# Substitutions in an antibody Fv against Lactococcus Spx

The target was the transcriptional regulator Spx from Lactococcus: MMIKIYSFAEVNRRTKQARAWLLEHDLQHQMITKDNLTLDILKKILIVSDNGFDDVLISEQRTKIYKKMKSVTKMTTMQLFEKILENPKLLKEPIIFDDNKMLTGYNSEEIRKFLPRDRKK

The starting Fv, numbered sequentially along each chain, was: VH: EVQLVQSGAEVKKPGESLKISCKGSGYTFTYSAIGWVRQMPGKGLEWMGIIWSVDSDKRYSPSFQGQVTISADKSISTAYLQWSSLKASDTAMYYCARTKFIDGLYDFWGQGTLVTVSS VL: DIVMTQSPDSLAVSLGERATINCKSSQSLDSFNGKINVLAWYQQKPGQPPKLLIYWGDIRDSGVPDRFSGSGSGTDFTLTISSLQAEDVAVYYCQQQRYAPYTFGQGTKVEIK

Backbone model:
């Protein structure tokens, strides 16, 4: 499975930690930034999420974007996809995912779920 | 773990009022909505309406507009369905369900509340 | 309102055989130029609440066995059970989330032949 990391920009500290961990464990990955986030990628992220948008959206209290999107929960899912594609800052970073699972942020224990079965302890 | 726990079965007479509840846990209640679905004995699923708990905005199916009231108290993660005057035709199973995302797609359902209205 | 019509109303299928349920919407359920079809399938076993099986037309929800698949687009959709198991005896419902009210089909009862 190809591991992918979404980050708004690659300079994020937690994103660098996640990339370093994957490289240290010989796990190839593909970067996705604000410049190449697509509907297909966003769809895949939501498919593997456990709690949908609750897992992937930034806190409502954190951004000027939230003030403009105060009624985000009144949108349809399709309308919210449109808003995220227009405003990728709405997503947490990093989002690490493959075809089956995801992790937001960096956690040295949780990221181990991306190890191949024969290397999991 | 995501759970929706509904209030217990009710046996009522026509003309009585009723308010049933649906309490959510294991997720952020204000990021999703609660839908209500009726199932009459031996019949299919009927969408009744939805409430967005963040601001109590709601939308009803035209068939149920004016027949029931949907409400929520986000401080206790609870949605409600209520009748001011029950009819025998209100006899049914009533389910609450949480939206998977933010519209009427439901990934977790309550156990149902059986409401029986008879003379 | 979008009317959802299922066929057949009931279906009897032998164990291990293929079951096919059709759902037709009165309006297109396409979004993003057909990249997403805003349609779900639910399973309801006797005495139980409904359970989500398929969403966005063809995406299996977590923990749903591979024998369940969704297909179709626009106004015509299909739920397929590739090899019917005893535990698959249930009523199956389609539902659209394109426009409120978020209507259900009338249901299709699947039984062992």
């Amino acid at each position: 499975m190809m591991i992918k990391i979404y980050s708004f920009a690659e300079v994020n500290r937690r994103t660098k930690q996640a990339r370093a961990w994957l490289l240290e464990h010989d796990l190839q990955h593909q970067m996705i930034t604000k410049d190449n986030l697509t509907l297909d990628i966003l769809k895949k992220i939501l498919i593997v999420s456990d709690n949908g948008f609750d897992d992937v959206l930034i806190s409502e209290q954190r951004t000027k974007i939230y003030k403009k999107m105060k009624s985000v929960t009144k949108m349809t899912t399709m309308q919210l996809f449109e808003k995220i594609l227009e405003n990728p800052k709405l997503l947490k970073e990093p989002i690490i995912f493959d075809d089956n699972k995801m992790l937001t942020g960096y956690n040295s224990e949780e990221i181990r779920k991306f190890l191949p079965r024969d290397r999991k302890k | 773990e995501v759970q929706l726990v509904q209030s217990g079965a009710e046996v009522k007479k026509p003309g009585e009022s009723l308010k049933i509840s649906c309490k959510g846990s294991g997720y952020t209640f204000t990021y999703s909505a609660i839908g209500w679905v009726r199932q009459m004995p031996g019949k299919g699923l009927e969408w009744m309406g939805i409430i967005w708990s963040v601001d109590s905005d709601k939308r009803y199916s035209p068939s149920f507009q004016g027949q029931v009231t949907i409400s929520a108290d986000k401080s206790i993660s609870t949605a409600y369905l209520q009748w001011s005057s029950l009819k025998a035709s209100d006899t049914a199973m009533y389910y609450c369900a949480r939206t998977k995302f933010i519209d009427g797609l439901y990934d977790f359902w309550g156990q149902g509340t059986l409401v029986t209205v008879s003379s | 309102d979008i009317v959802m019509t299922q066929s057949p109303d009931s279906l009897a299928v032998s164990l291990g055989e293929r079951a096919t349920i059709n759902c037709k919407s009165s309006q297109s359920l396409d979004s993003f130029n057909g990249k997403i079809n805003v349609l779900a399938w639910y399973q309801q076993k006797p005495g139980q609440p409904p359970k989500l099986l398929i969403y966005w037309g063809d995406i299996r929800d977590s923990g749903v066995p591979d024998r369940f698949s969704g297909s179709g687009s626009g106004t015509d959709f299909t739920l397929t059970i590739s090899s019917l198991q005893a535990e698959d005896v249930a009523v199956y419902y389609c539902q659209q989330q394109r426009y409120a009210p978020y209507t259900f089909g009338q249901g299709t009862k699947v039984e062992i032949k």

All structures and outcomes here are computed predictions, and none was confirmed by experiment.

## Heavy-chain Lys100Gln + Phe101Asn

The first mutant altered two neighbors in CDR-H3. Lys100 only grazed the target's Gly52, while Phe101 rested against its Leu46, Gly52, Phe53 and Thr77. Introducing the pair was predicted to lower binding sharply from that of the starting design, which remained the current lead.

No reliable bound arrangement emerged. A small, polar asparagine seems a poor replacement for a ring on a largely nonpolar patch, but either substitution could have been responsible.

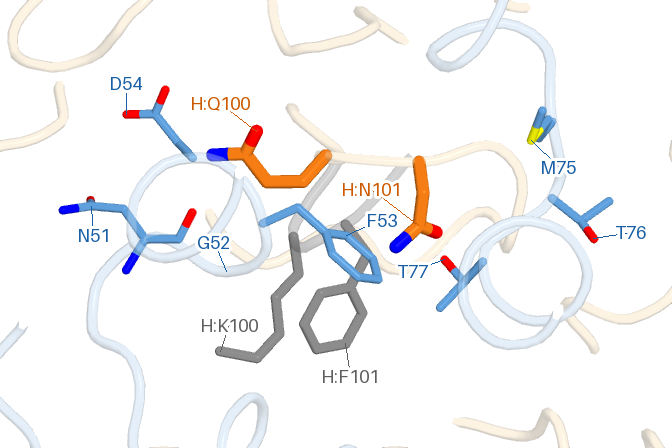
Heavy-chain Lys100Gln + Phe101Asn laid onto the starting pose near target Gly52, Phe53 and Thr77, with old side chains gray, new ones orange and target residues blue. Throughout, dashed lines are the polar contacts of just the one model drawn; the text follows the consensus of the predictions, so the two can differ.

## Heavy-chain Val54Asp

Val54, in CDR-H2, lay against the target's Thr73. Predicted affinity following the switch to aspartate fell far below that of the current lead.

Asp54 formed hydrogen bonds to target Ser71 and Thr73. In this pose, they may not have repaid the cost of stripping water from a charged group.

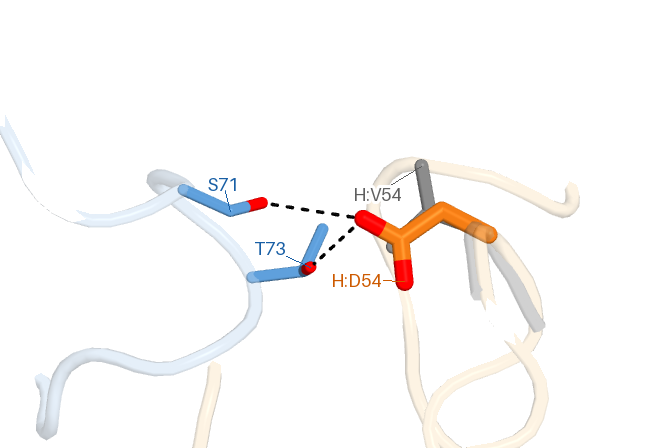
Heavy-chain Val54Asp with target Ser71 and Thr73.

## Heavy-chain Lys100Leu

This mutant changed only Lys100, with its glancing contact to target Gly52. With leucine in place, the binder appeared in the prediction to underperform the current lead badly.

The complex could not be modelled with confidence. So slight a contact does not explain the loss, though the lysine may help shape CDR-H3.

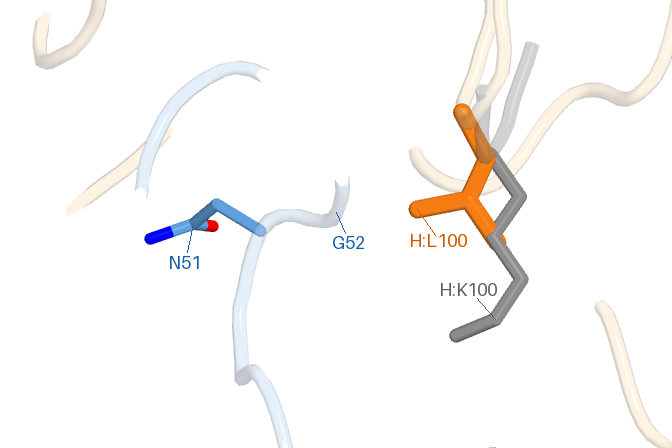
Heavy-chain Lys100Leu beside target Asn51 and Gly52.

## Heavy-chain Phe101Tyr + light-chain Phe32Ser

Heavy-chain Phe101 covered the patch around target Leu46 and Phe53, and light-chain Phe32, in CDR-L1, touched target Leu39, Met78, Phe81 and Glu82. The computed verdict on replacing both was strongly destabilizing for binding.

No dependable pose was found. One ring gained a hydroxyl and the other was removed, so both nonpolar contacts plausibly suffered, in unknown proportion.

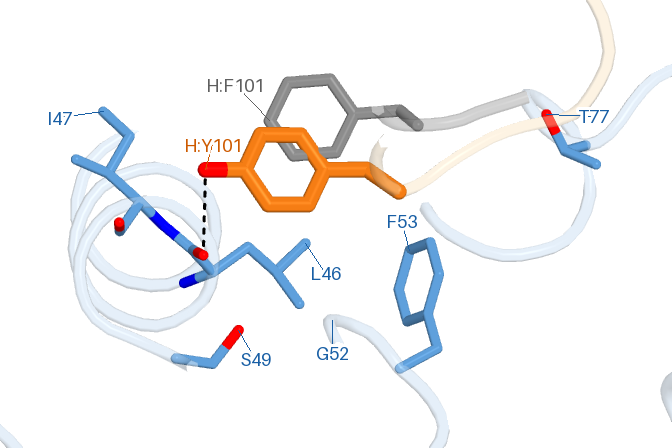
Heavy-chain Phe101Tyr, one of the two substitutions, with target Leu46, Gly52, Phe53 and Thr77.

## Heavy-chain Tyr31Phe

Tyr31, in CDR-H1, leaned on the target's Asp54. Removing its hydroxyl was predicted to raise binding, and this mutant became the current lead.

Phe31 now met target Phe53, Leu57 and Arg62. Without a polar tip to satisfy, the ring could probably settle into more hydrophobic surroundings.

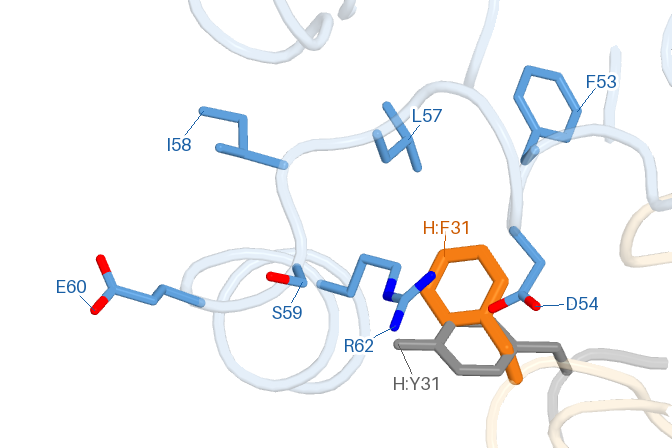
Heavy-chain Tyr31Phe among target Phe53, Asp54, Leu57 and Arg62.

## Heavy-chain Phe101Ala + Ile102Tyr

Next to Phe101 and its patch, Ile102 touched target Met75, Thr76, Thr77 and Leu80 and made a backbone hydrogen bond to Thr77. Modelled affinity following the double substitution dropped steeply relative to the current lead.

Ala101 kept target Phe53 and Thr77 but lost Leu46 and Gly52. Tyr102 reached Phe53, Val72, Thr73 and Leu80, without the backbone bond. Moving the bulk one position along apparently spoiled the fit, although the two effects cannot be separated.

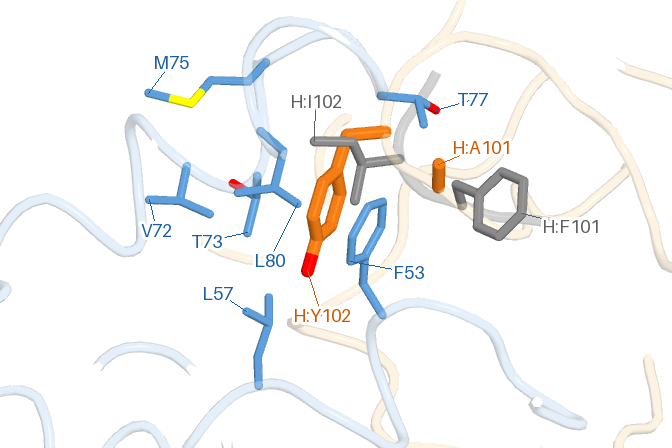
Heavy-chain Phe101Ala + Ile102Tyr with target Phe53, Val72, Thr73, Thr77 and Leu80.

## Heavy-chain Phe31Glu + light-chain Trp56Tyr

Heavy-chain Phe31 sat against target Phe53, Leu57 and Arg62, while light-chain Trp56, in CDR-L2, spanned target Lys43, Ile47, Met78 and Phe81. With both replaced, the binder was predicted to fall far short of the current lead.

The prediction settled on no trustworthy complex. A charge beside nonpolar residues and a smaller ring on a broad surface were both plausible causes.

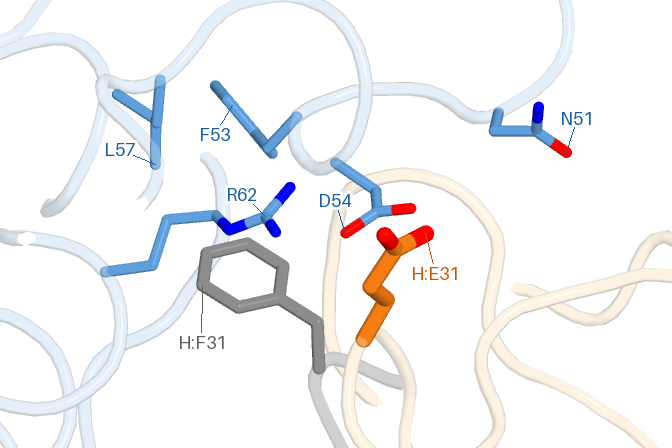
Heavy-chain Phe31Glu, one of the two substitutions, laid onto the earlier pose near target Phe53, Leu57 and Arg62.

## Heavy-chain Phe31Asn

Here Phe31 alone was changed, at its site by target Phe53, Leu57 and Arg62. Asparagine was judged, computationally, to be highly destabilizing for binding.

Asn31 touched and hydrogen-bonded to target Asp54 but gave up all three of the ring's partners. Like the original tyrosine, it engaged Asp54, which suggests that reaching the nonpolar site was worth more.

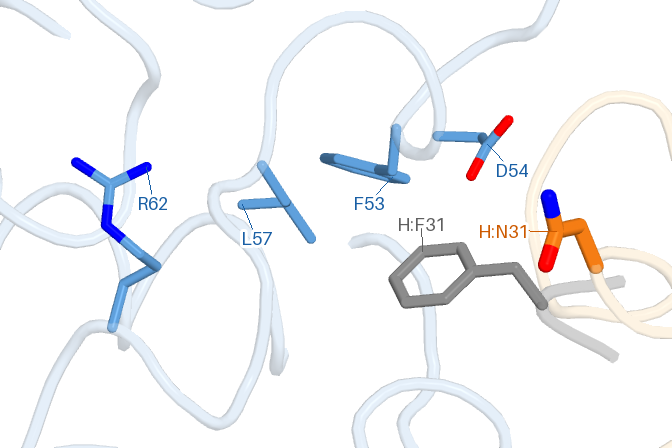
Heavy-chain Phe31Asn near target Phe53, Asp54, Leu57 and Arg62.

## Heavy-chain Phe101Tyr

This time tyrosine was the only change, replacing the ring that contacted target Leu46, Gly52, Phe53 and Thr77. Introducing it was predicted to lower binding greatly.

The mutant had no convincing docked pose. One added hydroxyl was enough, perhaps because the site offered it neither room nor a hydrogen-bond partner. The earlier double mutant's loss therefore need not have come from light-chain Phe32Ser.

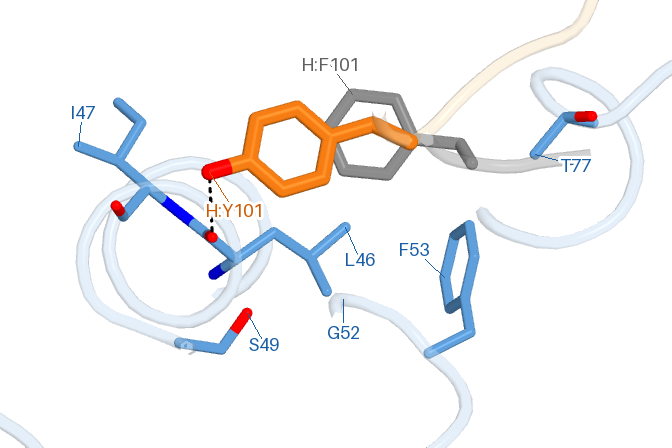
Heavy-chain Phe101Tyr with target Leu46, Ile47, Gly52, Phe53 and Thr77.

## Light-chain Trp56Leu

Trp56 bridged target Lys43 and Ile47 on one helix and Met78 and Phe81 on another. Expected affinity following its replacement by leucine decreased drastically against the current lead.

The binding mode was left uncertain. Leucine is hydrophobic too, so the size and flat face of tryptophan probably mattered.

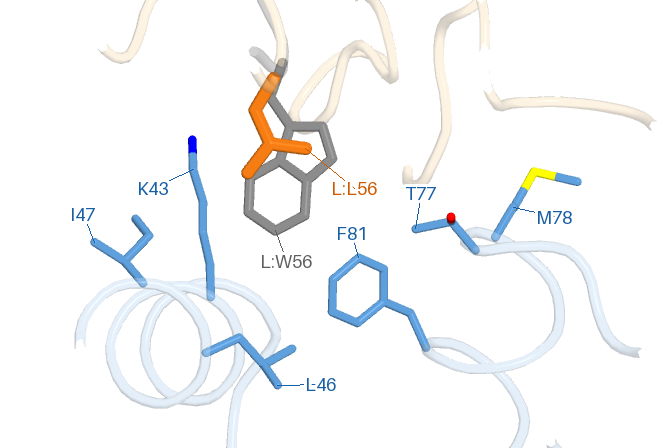
Light-chain Trp56Leu with target Lys43, Ile47, Met78 and Phe81.

## Light-chain Ser31Tyr

Ser31, in CDR-L1, touched only the target's Met78. With tyrosine in place, the binder appeared in the model to outbind the current lead, and it took over that role, carrying heavy-chain Tyr31Phe along.

Tyr31 kept Met78 and extended to target Glu82. The added surface seemingly outweighed losses elsewhere, including the salt bridge from heavy-chain Asp57 to target Lys74.

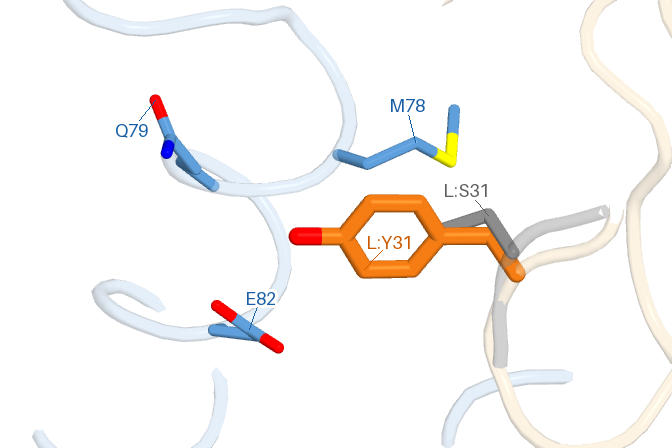
Light-chain Ser31Tyr with target Met78, Gln79 and Glu82.

## Heavy-chain Val54Asp on the updated lead

By now Val54 lay against target Tyr66 instead of Thr73. The computed verdict on aspartate was roughly neutral for binding, and the current lead kept its valine.

Asp54 still touched Tyr66, and the Asp57 salt bridge to target Lys74 returned. The same substitution had been costly earlier, so its effect evidently depended on the rest of the design, perhaps through what this loop faced.

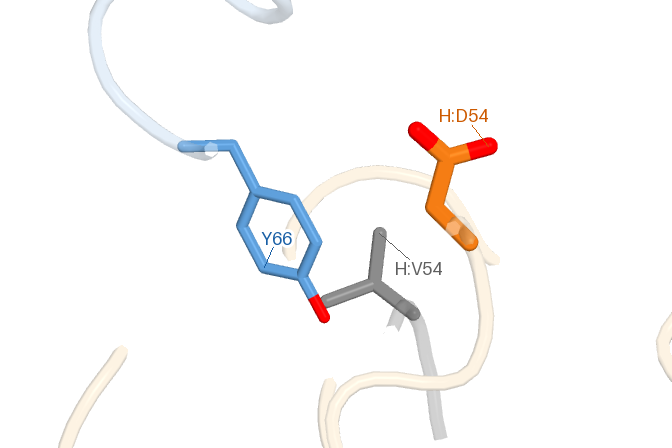
Heavy-chain Val54Asp beside target Tyr66.

## Light-chain Phe32Leu

Phe32 reached across target Leu39, Met78, Phe81 and Glu82. Introducing leucine was predicted to weaken binding substantially.

Leu32 held on to Leu39 alone, presumably lacking the ring's reach. The heavy chain also seemed to shift, with its Phe31 losing target Arg62 and a backbone hydrogen bond to target Asp54.

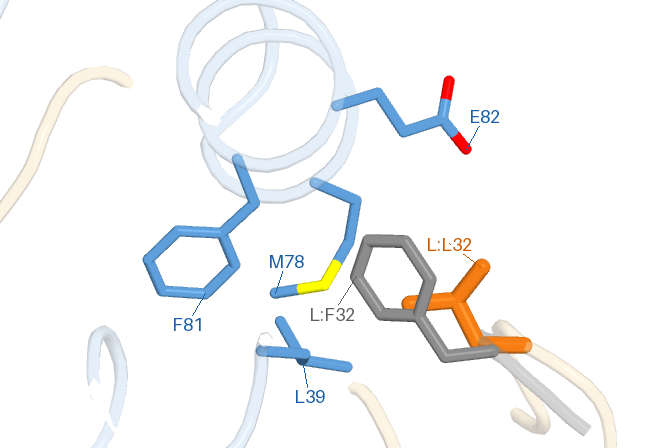
Light-chain Phe32Leu with target Leu39, Met78, Phe81 and Glu82.

## Light-chain Val38Ile + Ile59Val

Val38, in CDR-L1, just brushed the target's Met78, and Ile59, in CDR-L2, rested on its Ile47. Predicted affinity following the two substitutions increased over the current lead, and both were carried forward.

Ile38 made fuller contact with Met78, while the smaller Val59 retained Ile47. An extra methyl group filling space near Met78 is a reasonable explanation, but neither substitution was tested alone.

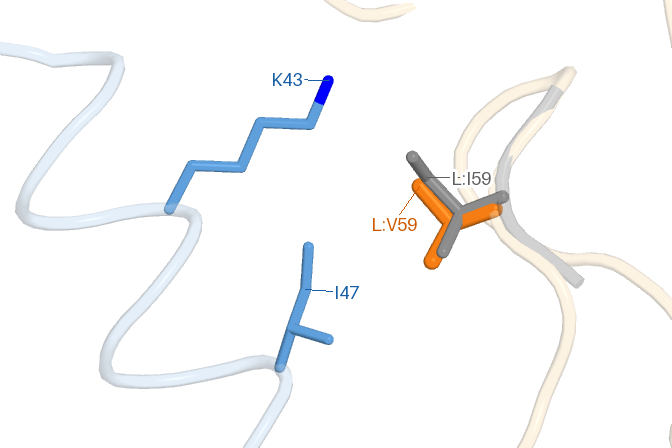
Light-chain Ile59Val, one of the two substitutions, with target Lys43 and Ile47.

## Heavy-chain Phe101Leu

Phe101 still occupied the patch formed by target Leu46, Gly52, Phe53 and Thr77. With leucine there, the binder was predicted to trail the current lead by a wide margin.

Leu101 touched the same four residues, so its partners alone do not explain the result. However, heavy-chain Thr30 and Phe31 lost their backbone hydrogen bonds to target Asp54, hinting that the ring's shape helped position the whole heavy chain.

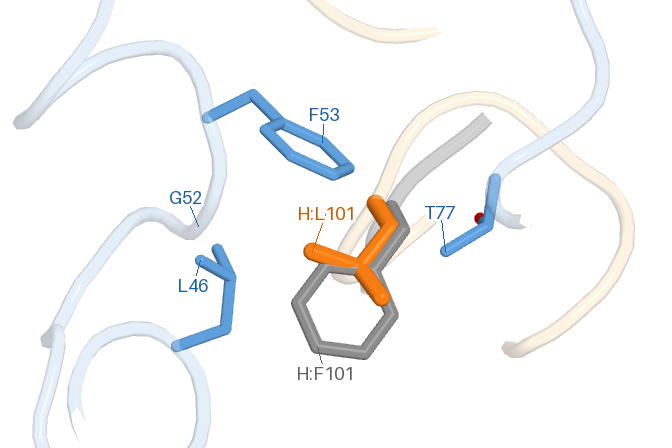
Heavy-chain Phe101Leu with target Leu46, Gly52, Phe53 and Thr77.

## The final design

The best design combined heavy-chain Tyr31Phe with light-chain Ser31Tyr + Val38Ile + Ile59Val. It was predicted to bind far better than the start, with a confidently modelled interface.

Its sequence was: VH: EVQLVQSGAEVKKPGESLKISCKGSGYTFTFSAIGWVRQMPGKGLEWMGIIWSVDSDKRYSPSFQGQVTISADKSISTAYLQWSSLKASDTAMYYCARTKFIDGLYDFWGQGTLVTVSS VL: DIVMTQSPDSLAVSLGERATINCKSSQSLDYFNGKINILAWYQQKPGQPPKLLIYWGDVRDSGVPDRFSGSGSGTDFTLTISSLQAEDVAVYYCQQQRYAPYTFGQGTKVEIK

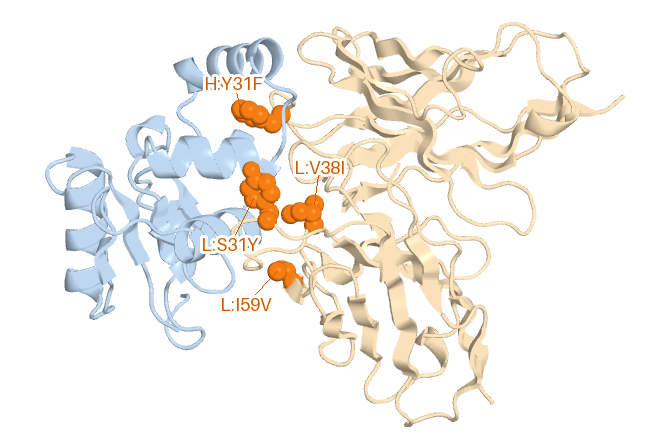
The final complex, with the target pale blue, the binder pale orange and side chains that differ from the start as orange spheres.

## What Spx wants from a binder

The predictions favored closely fitted aromatic rings on the target's nonpolar patches. In the heavy chain, that meant phenylalanine at 101, against target Leu46, Gly52, Phe53 and Thr77, and at 31, which finally contacted target Phe53, Leu57, Arg62, Ile65, Tyr66 and Leu80. In the light chain, Phe32 and Trp56 both covered target Met78 and Phe81, supported by Tyr31 and Ile38 on Met78 and a small branched residue at 59 on Ile47.

Hydrogen bonds complemented this packing. Heavy-chain Thr30 and the Phe31 backbone engaged target Asp54, the heavy-chain Ile102 backbone and Asp103 engaged Thr77, and light-chain Tyr31 engaged Glu82.

The predictions disfavored hydroxyls or other polar groups at heavy-chain 31 and 101, and leucine in place of the rings at heavy-chain 101 or light-chain 32 and 56. They also favored keeping heavy-chain Lys100 despite its minimal contact, and gave no reason to put a negative charge at heavy-chain 54.